# Fitting a helical minibinder to YopX

This site on YopX poses a mixed chemical problem. Aromatic and aliphatic side chains lie among charged residues and exposed loop backbone, so a binder must cover greasy surface without stranding polar groups that would otherwise bond to water. Nothing described here has been made or assayed: structures and binding outcomes are all predictions.

The YopX target sequence: MELKFREWNKNGKEMYSYDEMVCYSKNLLREWVYSGVYLPKNNENFEVMIYTGLKDCDGKEIYEGDIVLCRSIFFTEFAGEVKFKDGCFIAVNEMSGDCFRLSELAIVKVDGNIYEDLSKLNDIRRCDEGGIRNDNN

The starting minibinder, 94 residues long: GLSELEAKQVMAMLDLQFLRTKLMVAKANIDGKEEIIDALDDLLDEALDEVEEAMGDGDAQFDDFFDEQEDYANDVMSDVEDIIAAGEKAKAAQ

A model of the two together, with the target as the first chain:
């Protein structure tokens, strides 16, 4: 599995894809991150999202923070947010209570993400409009 | 001075922070992007040279040196944010 990430610039409201970051990197960012020399972290200005190593049904790479339309192997259909929990990537909908490891999904399609598609969060998360939970969990 | 691993960690952090700053410029709606990006590359080269000097000579301690370089990179990013804000305001007035 290739170690890749993307970043959300909170102030600029822009997503930086891994390919863009490699393109602008002076010292080939892929070489630094892949070798484990330095791992990017969240901070007040940037949110880091790790590549899950999996692609959706159309071949689109699935990242943390993606909103996915999916069907489980038990025929449950739901929209969920991709998160990393307990050593694995899951798709979770807090409103319906659906929560499945990505390996338990028969069909997955990326349908946006939690930063660029805020209107889609109302059906996925328990929080005030505009996204993220407001308690410190 | 810094060990080889410590220097690589500072260099990787600088590369990432300047990369973030260059992408801010690239995605902004302003004039003069190429000049700003070239200046950022020059500043990064100077910073990387300073890291290499910290390896071979002097009394640099990793935690202090890392924090100083991170503060420098954050200051550069802040200056670029101000340039972008001014440039976008100027373009909106056209």
């Amino acid at each position: 599995m290739e170690l890749k990430f993307r970043e959300w610039n909170k102030n600029g409201k822009e997503m930086y894809s891994y390919d863009e970051m490699v393109c602008y990197s002076k010292n080939l960012l892929r070489e630094w991150v892949y070798s484990g020399v330095y791992l990017p972290k969240n901070n007040e200005n940037f949110e880091v999202m790790i590549y899950t190593g999996l692609k959706d049904c159309d071949g689109k790479e699935i990242y943390e923070g993606d909103i996915v339309l999916c069907r489980s192997i038990f025929f449950t259909e739901f929209a969920g947010e991709v998160k990393f929990k307990d050593g694995c990537f899951i798709a979770v909908n807090e409103m319906s209570g659906d929560c499945f490891r990505l390996s338990e999904l028969a069909i997955v399609k990326v349908d946006g993400n939690i930063y660029e598609d805020l209107s889609k969060l109302n059906d996925i998360r328990r929080c005030d409009e505009g996204g993220i939970r407001n308690d410190n969990n | 001075g810094l060990s080889e691993l410590e220097a690589k960690q500072v260099m990787a952090m600088l590369d990432l922070q300047f990369l973030r700053t260059k992408l801010m410029v690239a995605k902004a709606n302003i004039d003069g992007k190429e000049e700003i990006i070239d200046a950022l590359d020059d500043l990064l080269d100077e910073a990387l040279d300073e890291v290499e000097e910290a390896m071979g000579d002097g009394d640099a301690q990793f935690d202090d040196f890392f924090d100083e370089q991170e503060d420098y990179a954050n200051d550069v990013m802040s200056d670029v944010e101000d340039i972008i804000a001014a440039g976008e305001k100027a373009k909106a007035a056209q």

The binder lays helix 1 across the site, with further contacts from helices 2 and 3. Each round mutates the parent, meaning the best design so far, and is compared with it.

## Round 1: K8->F + L23->I

In helix 1, binder K8 grazes target W32 and V37, while L23 rests against target Y16, M21 and Y24. Predicted affinity is much lower. No reliable binding mode emerges, so the effects of the new ring and the branched isoleucine cannot be separated.

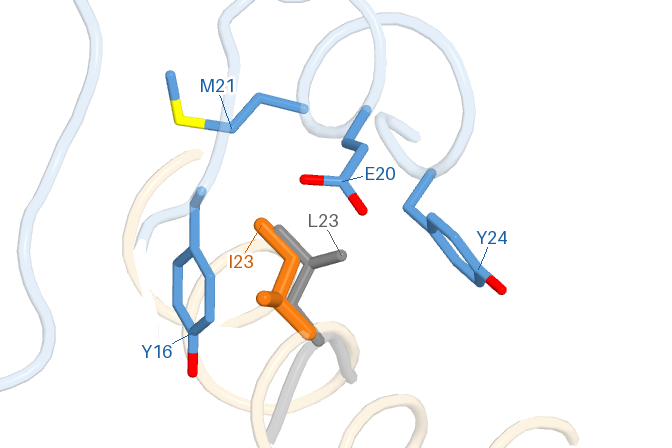
L23->I overlaid on the parent's pose, with the old side chain gray, the new one orange, and target Y16, E20, M21 and Y24 blue. Here and below, any dashes link polar atoms that lie close in one sampled model; the text follows the consensus of the predictions, so the two can differ.

## Round 2: M11->P

Binder M11, in helix 1, leans on target W32. With proline, predicted affinity is far lower, and the binder's placement becomes uncertain. Proline lacks a backbone amide hydrogen and probably disrupts the main contact helix.

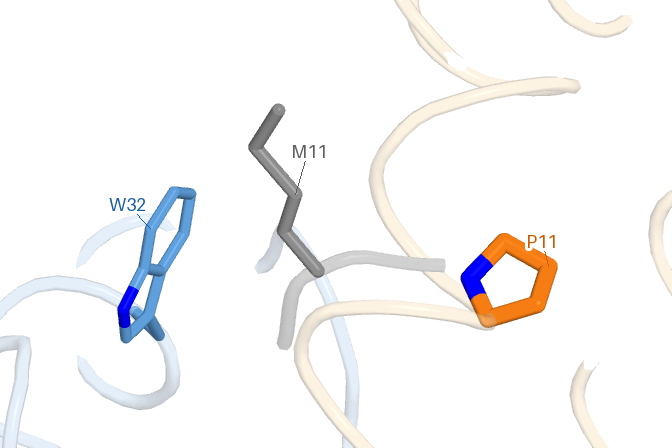
M11->P overlaid on the parent's pose, beside target W32.

## Round 3: D15->Q + D41->W

Binder D15 in helix 1 hydrogen-bonds to target S25 and the backbone of K26 and N27; binder D41 in helix 2 brushes target K26. The pair gives much lower predicted affinity and no dependable complex. Glutamine may replace the carboxylate poorly, though tryptophan's bulk could also be responsible.

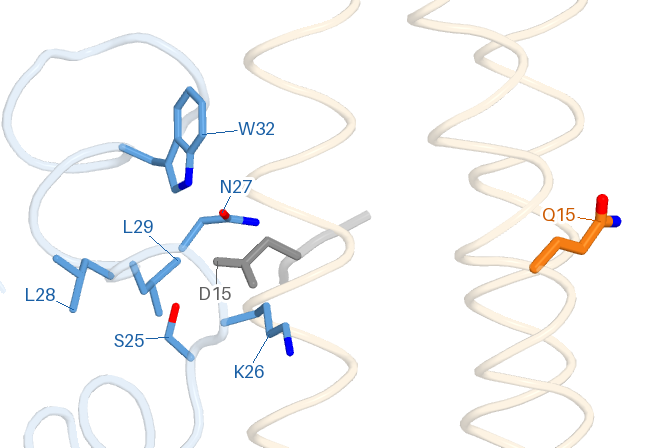
D15->Q overlaid on the parent's pose, near target S25, K26, N27 and W32.

## Round 4: K8->I + A60->V

Binder K8 only skims target W32 and V37, and A60, in a binder loop, has no lasting target contact. Predicted affinity is higher, and both mutations pass into the parent. I8 now sits against target V37, while V60 stays off the interface. Better nonpolar contact is a plausible cause, but neither mutation is tested alone.

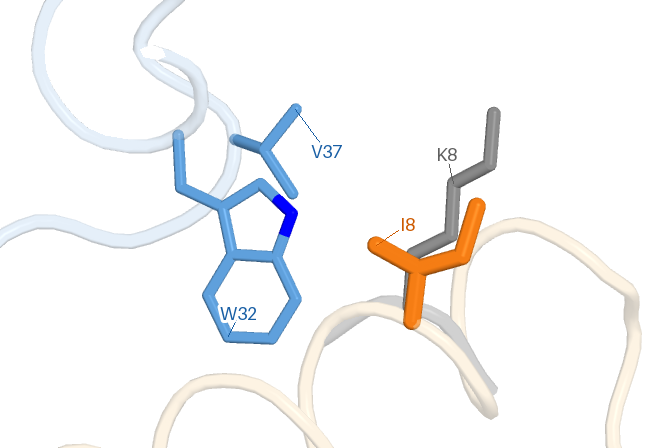
K8->I beside target W32 and V37.

## Round 5: K27->Y + L44->Q

Binder K27 in helix 1 lies along target E14 and Y16 and forms a salt bridge with E20. In helix 2, L44 touches target K26. Predicted affinity comes out much lower.

Y27 keeps its neighbours but trades the salt bridge for a hydrogen bond, Q44 disengages, and binder D15 loses its bonds to target S25 and N27. These losses seem to outweigh a new contact between binder M24 and target F46.

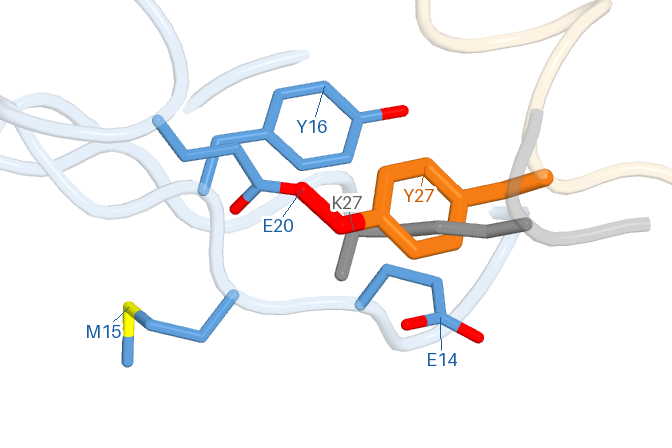
K27->Y with target E14, M15, Y16 and E20.

## Round 6: R20->Q + K22->M

On helix 1, R20 forms a salt bridge with target E7, bonds to the K41 backbone and touches F46. Binder K22 lies against target Y24 and bonds to its backbone. Here predicted affinity is far lower, and the complex cannot be modelled with confidence. Removing both positive, hydrogen-bonding groups probably costs polar anchoring, in unknown shares.

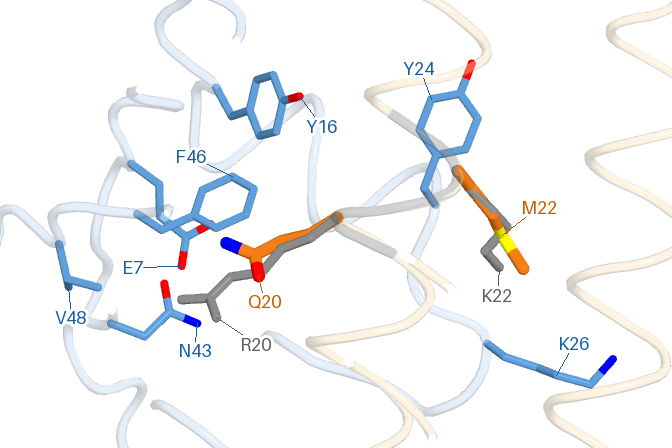
R20->Q + K22->M overlaid on the parent's pose, near target E7, Y24 and F46.

## Round 7: L48->F

Binder L48, in helix 2, scarcely reaches target N27. Phenylalanine gives higher predicted affinity and is carried forward. The ring settles against N27, and binder R20 gains packing with target E7. The larger, flat side chain appears to close a gap at the interface edge.

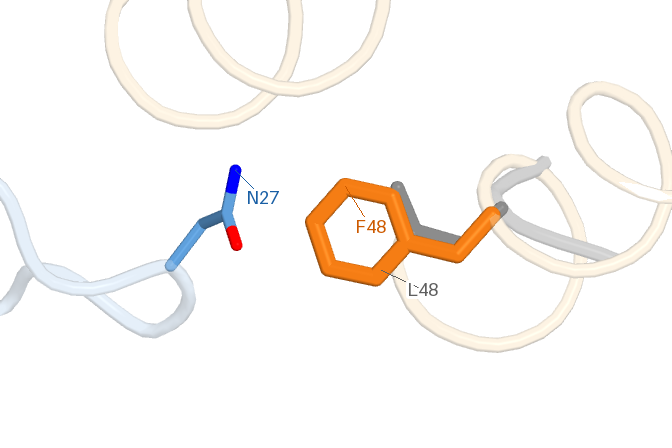
L48->F beside target N27.

## Round 8: A12->V + L19->T

In helix 1, A12 nestles against target W32 and Y38, and L19 covers target M21, Y24, S25 and L29. Predicted affinity is lower. V12 keeps its partners, T19 loses S25, and binder D15 gives up a hydrogen bond to target W32 while gaining one to the L28 backbone. Crowding by valine or poorer nonpolar coverage by threonine could explain this.

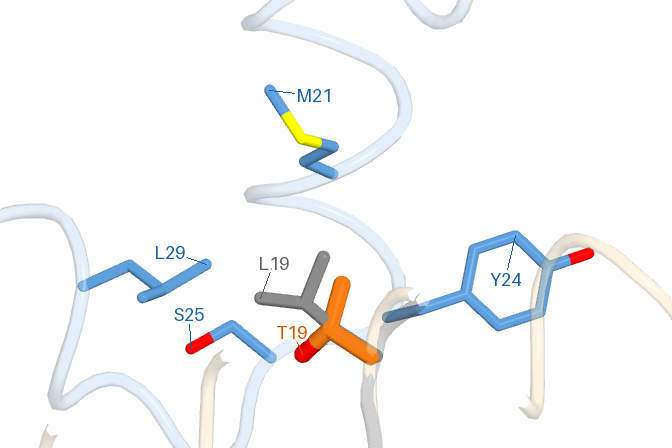
L19->T among target M21, Y24, S25 and L29.

## Round 9: A26->V + K27->Y

Binder A26 in helix 1 touches target Y24; its neighbour K27 contacts target E14 and Y16 and pairs with E20. The variant has much lower predicted affinity and no well-defined placement. Both tyrosine variants sacrifice the charge facing E20, suggesting a shared cause, although neither isolates it.

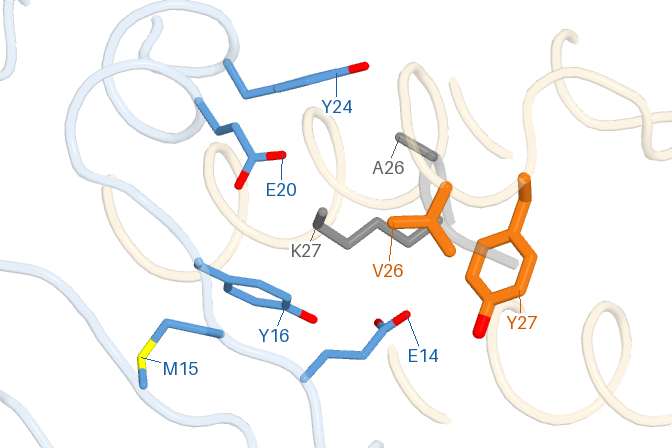
A26->V + K27->Y overlaid on the parent's pose, near target E14, Y16, E20 and Y24.

## Round 10: D41->Q

Binder D41 now rests against target K26 and hydrogen-bonds to it through its own backbone. Predicted affinity is far lower with glutamine, and no trustworthy arrangement is found. A short, negative side chain may be needed beside this lysine, since glutamine could in principle keep the backbone bond.

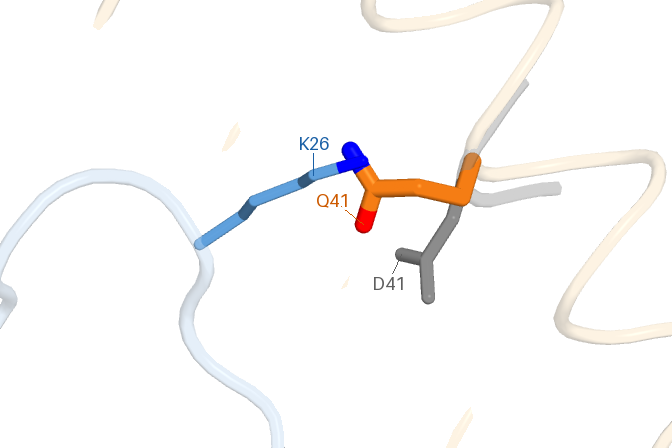
D41->Q overlaid on the parent's pose, beside target K26.

## Round 11: F48->Y

Binder F48 lies against target N27. Adding a hydroxyl makes predicted affinity much lower. Y48 leaves N27 and only grazes target K26. Binder D15 and L16 lose target W32, although L16 gains Y38, and binder R20 loses packing with target E7. The hydroxyl may be hard to accommodate without disturbing helix 1.

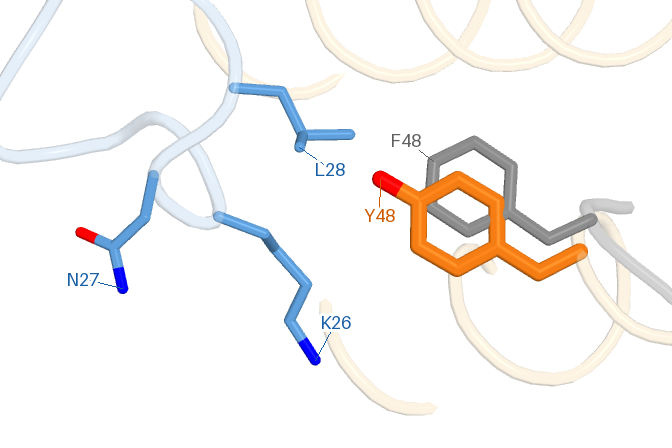
F48->Y with target K26, N27 and L28.

## Round 12: L23->I + F66->Y

Binder L23 contacts target Y16, E20, M21 and Y24, while F66 in helix 3 meets target Y38. The result is lower predicted affinity. I23 retains its partners, but Y66 merely brushes target Y38 and K41. Target W32 loses binder D15 and L16 and gains M11. Looser aromatic packing is a possible cause, though isoleucine may contribute.

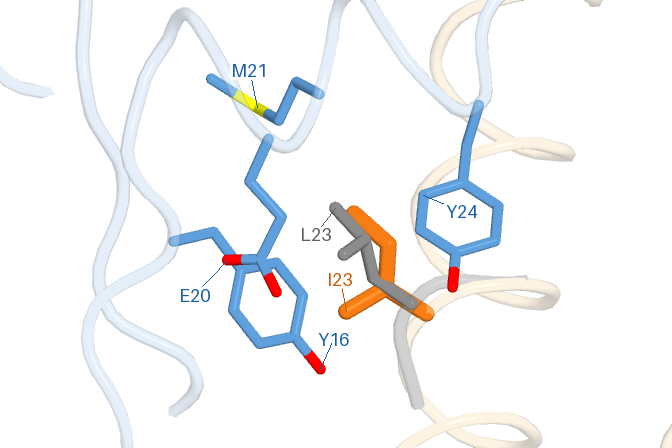
L23->I among target Y16, E20, M21 and Y24.

## Round 13: A12->V + R20->H

Binder A12 adjoins target W32 and Y38, and binder R20 engages target E7, F46 and the K41 backbone. Predicted affinity is much lower. H20 hydrogen-bonds to E7 and touches Y16 and F46, but lacks the salt bridge and backbone bond. V12 keeps its neighbours, while binder I8 and Q9 lose target V37. Histidine may be too short and weakly charged, and valine may lift the helix.

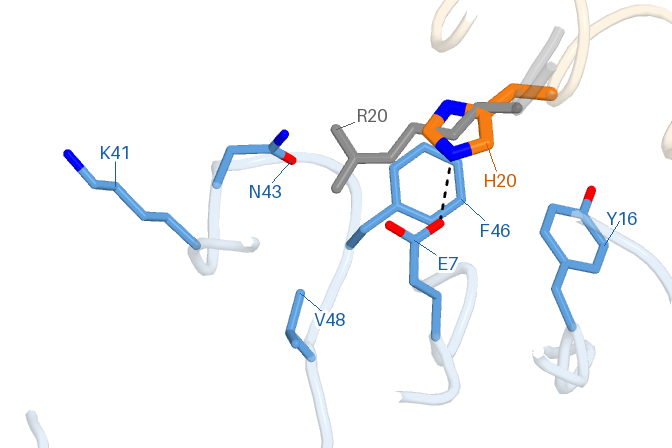
R20->H near target E7, Y16, K41 and F46.

## Round 14: A12->L

The methyl of binder A12, against target W32 and Y38, is now replaced on its own. Leucine leaves predicted affinity far lower. It additionally reaches target L29, yet binder D15 and L16 lose W32, and R20 loses packing with target E7. Extra bulk here probably wedges the surfaces apart, so that a local gain costs contacts elsewhere.

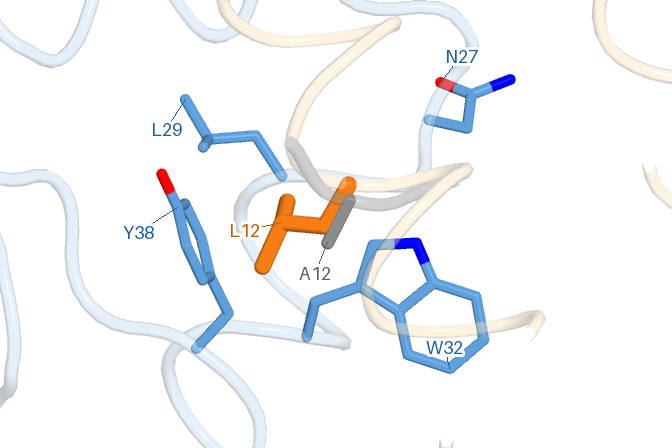
A12->L among target N27, L29, W32 and Y38.

## Round 15: R20->H + L23->I

Binder R20 holds target E7, F46 and the K41 backbone; binder L23 spans target Y16, E20, M21 and Y24. Together the mutations give much lower predicted affinity. I23 keeps its neighbours, but H20 offers E7 a hydrogen bond in place of the salt bridge and loses K41. The binder shifts, shedding contacts with target V37 and W32. Arginine's reach and charge again seem valuable, although it has not been changed alone.

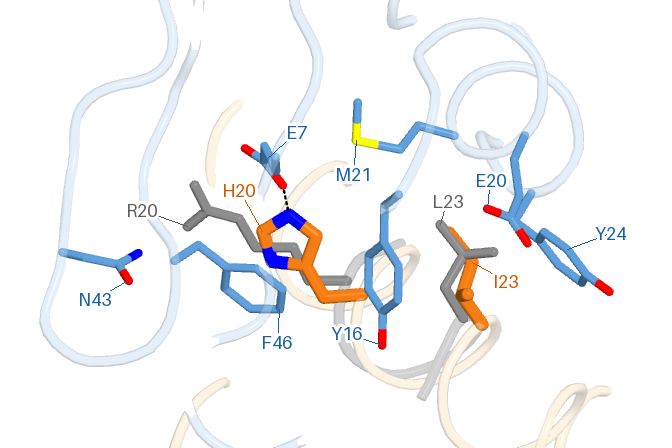
R20->H + L23->I near target E7, Y16, M21, Y24 and F46.

## Round 16: I8->K + E81->M

Binder I8 sits against target V37, and E81 in helix 3 hydrogen-bonds to target N11. Predicted affinity is higher, making this variant the parent. The restored K8 hardly reaches V37, while M81 lies against N11. Methionine may help by covering N11 without the cost of desolvating a carboxylate, but lysine's return could also contribute.

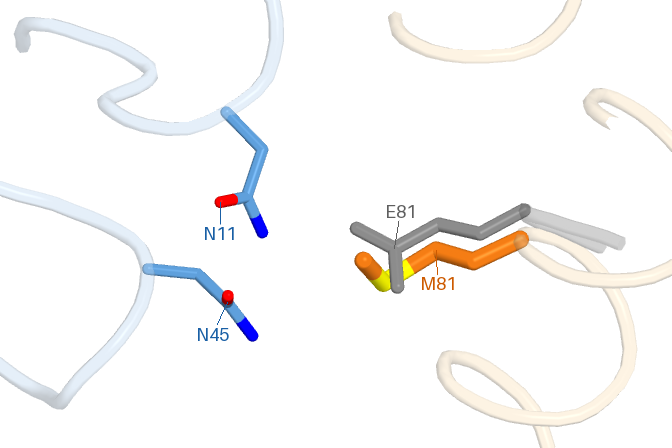
E81->M with target N11 and N45.

## Round 17: D41->W + F66->W

Binder D41 contacts target K26, and binder F66 contacts target Y38. With both tryptophans, predicted affinity is much lower, and no convincing complex forms. This fits a preference for aspartate beside K26, though the larger ring at binder position 66 may also interfere.

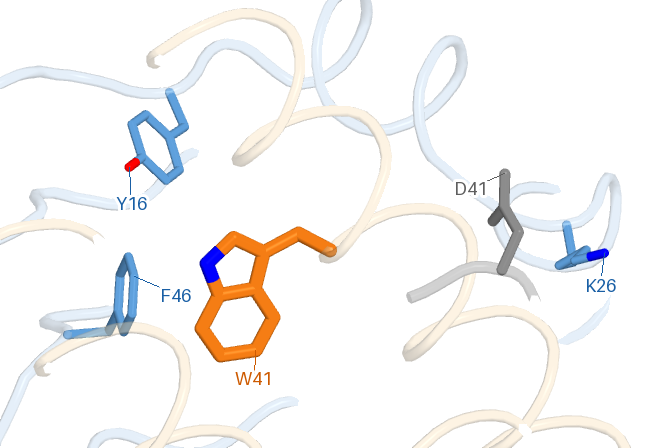
D41->W overlaid on the parent's pose, with target Y16, K26 and F46.

## What YopX wants from a binder

The best design comes from round 16 and carries L48->F + A60->V + E81->M. Its predicted affinity is much higher than the starting design's, and its interface is modelled with confidence.

Its sequence: GLSELEAKQVMAMLDLQFLRTKLMVAKANIDGKEEIIDALDDLLDEAFDEVEEAMGDGDVQFDDFFDEQEDYANDVMSDVMDIIAAGEKAKAAQ

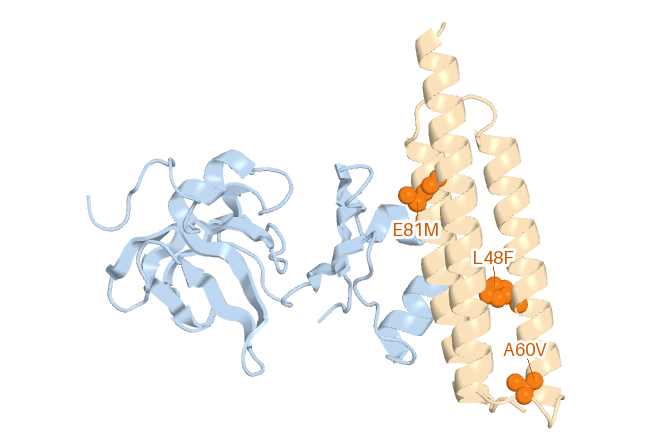
The final complex, with YopX pale blue, the binder pale orange and side chains that differ from the start as orange spheres.

The predictions favor an interface carried by helix 1, with a small residue at binder position 12 against target W32 and Y38, and leucines at 16, 19 and 23 over the nonpolar surface. Polar anchors surround this core. Binder R20 and K27 pair with target E7 and E20, and binder K22 bonds to the target's Y24 backbone. Binder D15 bonds to target S25, W32 and the K26 backbone, and its W32 bond disappears in several variants with lower predicted affinity. Most of these preferences rest on paired mutations or modelled contacts alone.

On the flanking helices, the predictions favor aspartate at 41 beside target K26, phenylalanine at 48 and, less certainly, phenylalanine at 66 and methionine at 81. F48's contact with target N27 is not evident in the final model, so it may not fully explain that gain.

The changes to avoid are proline within helix 1, bulk at position 12, a hydroxyl on the ring at 48, and loss of the charged side chains that face complementary target groups.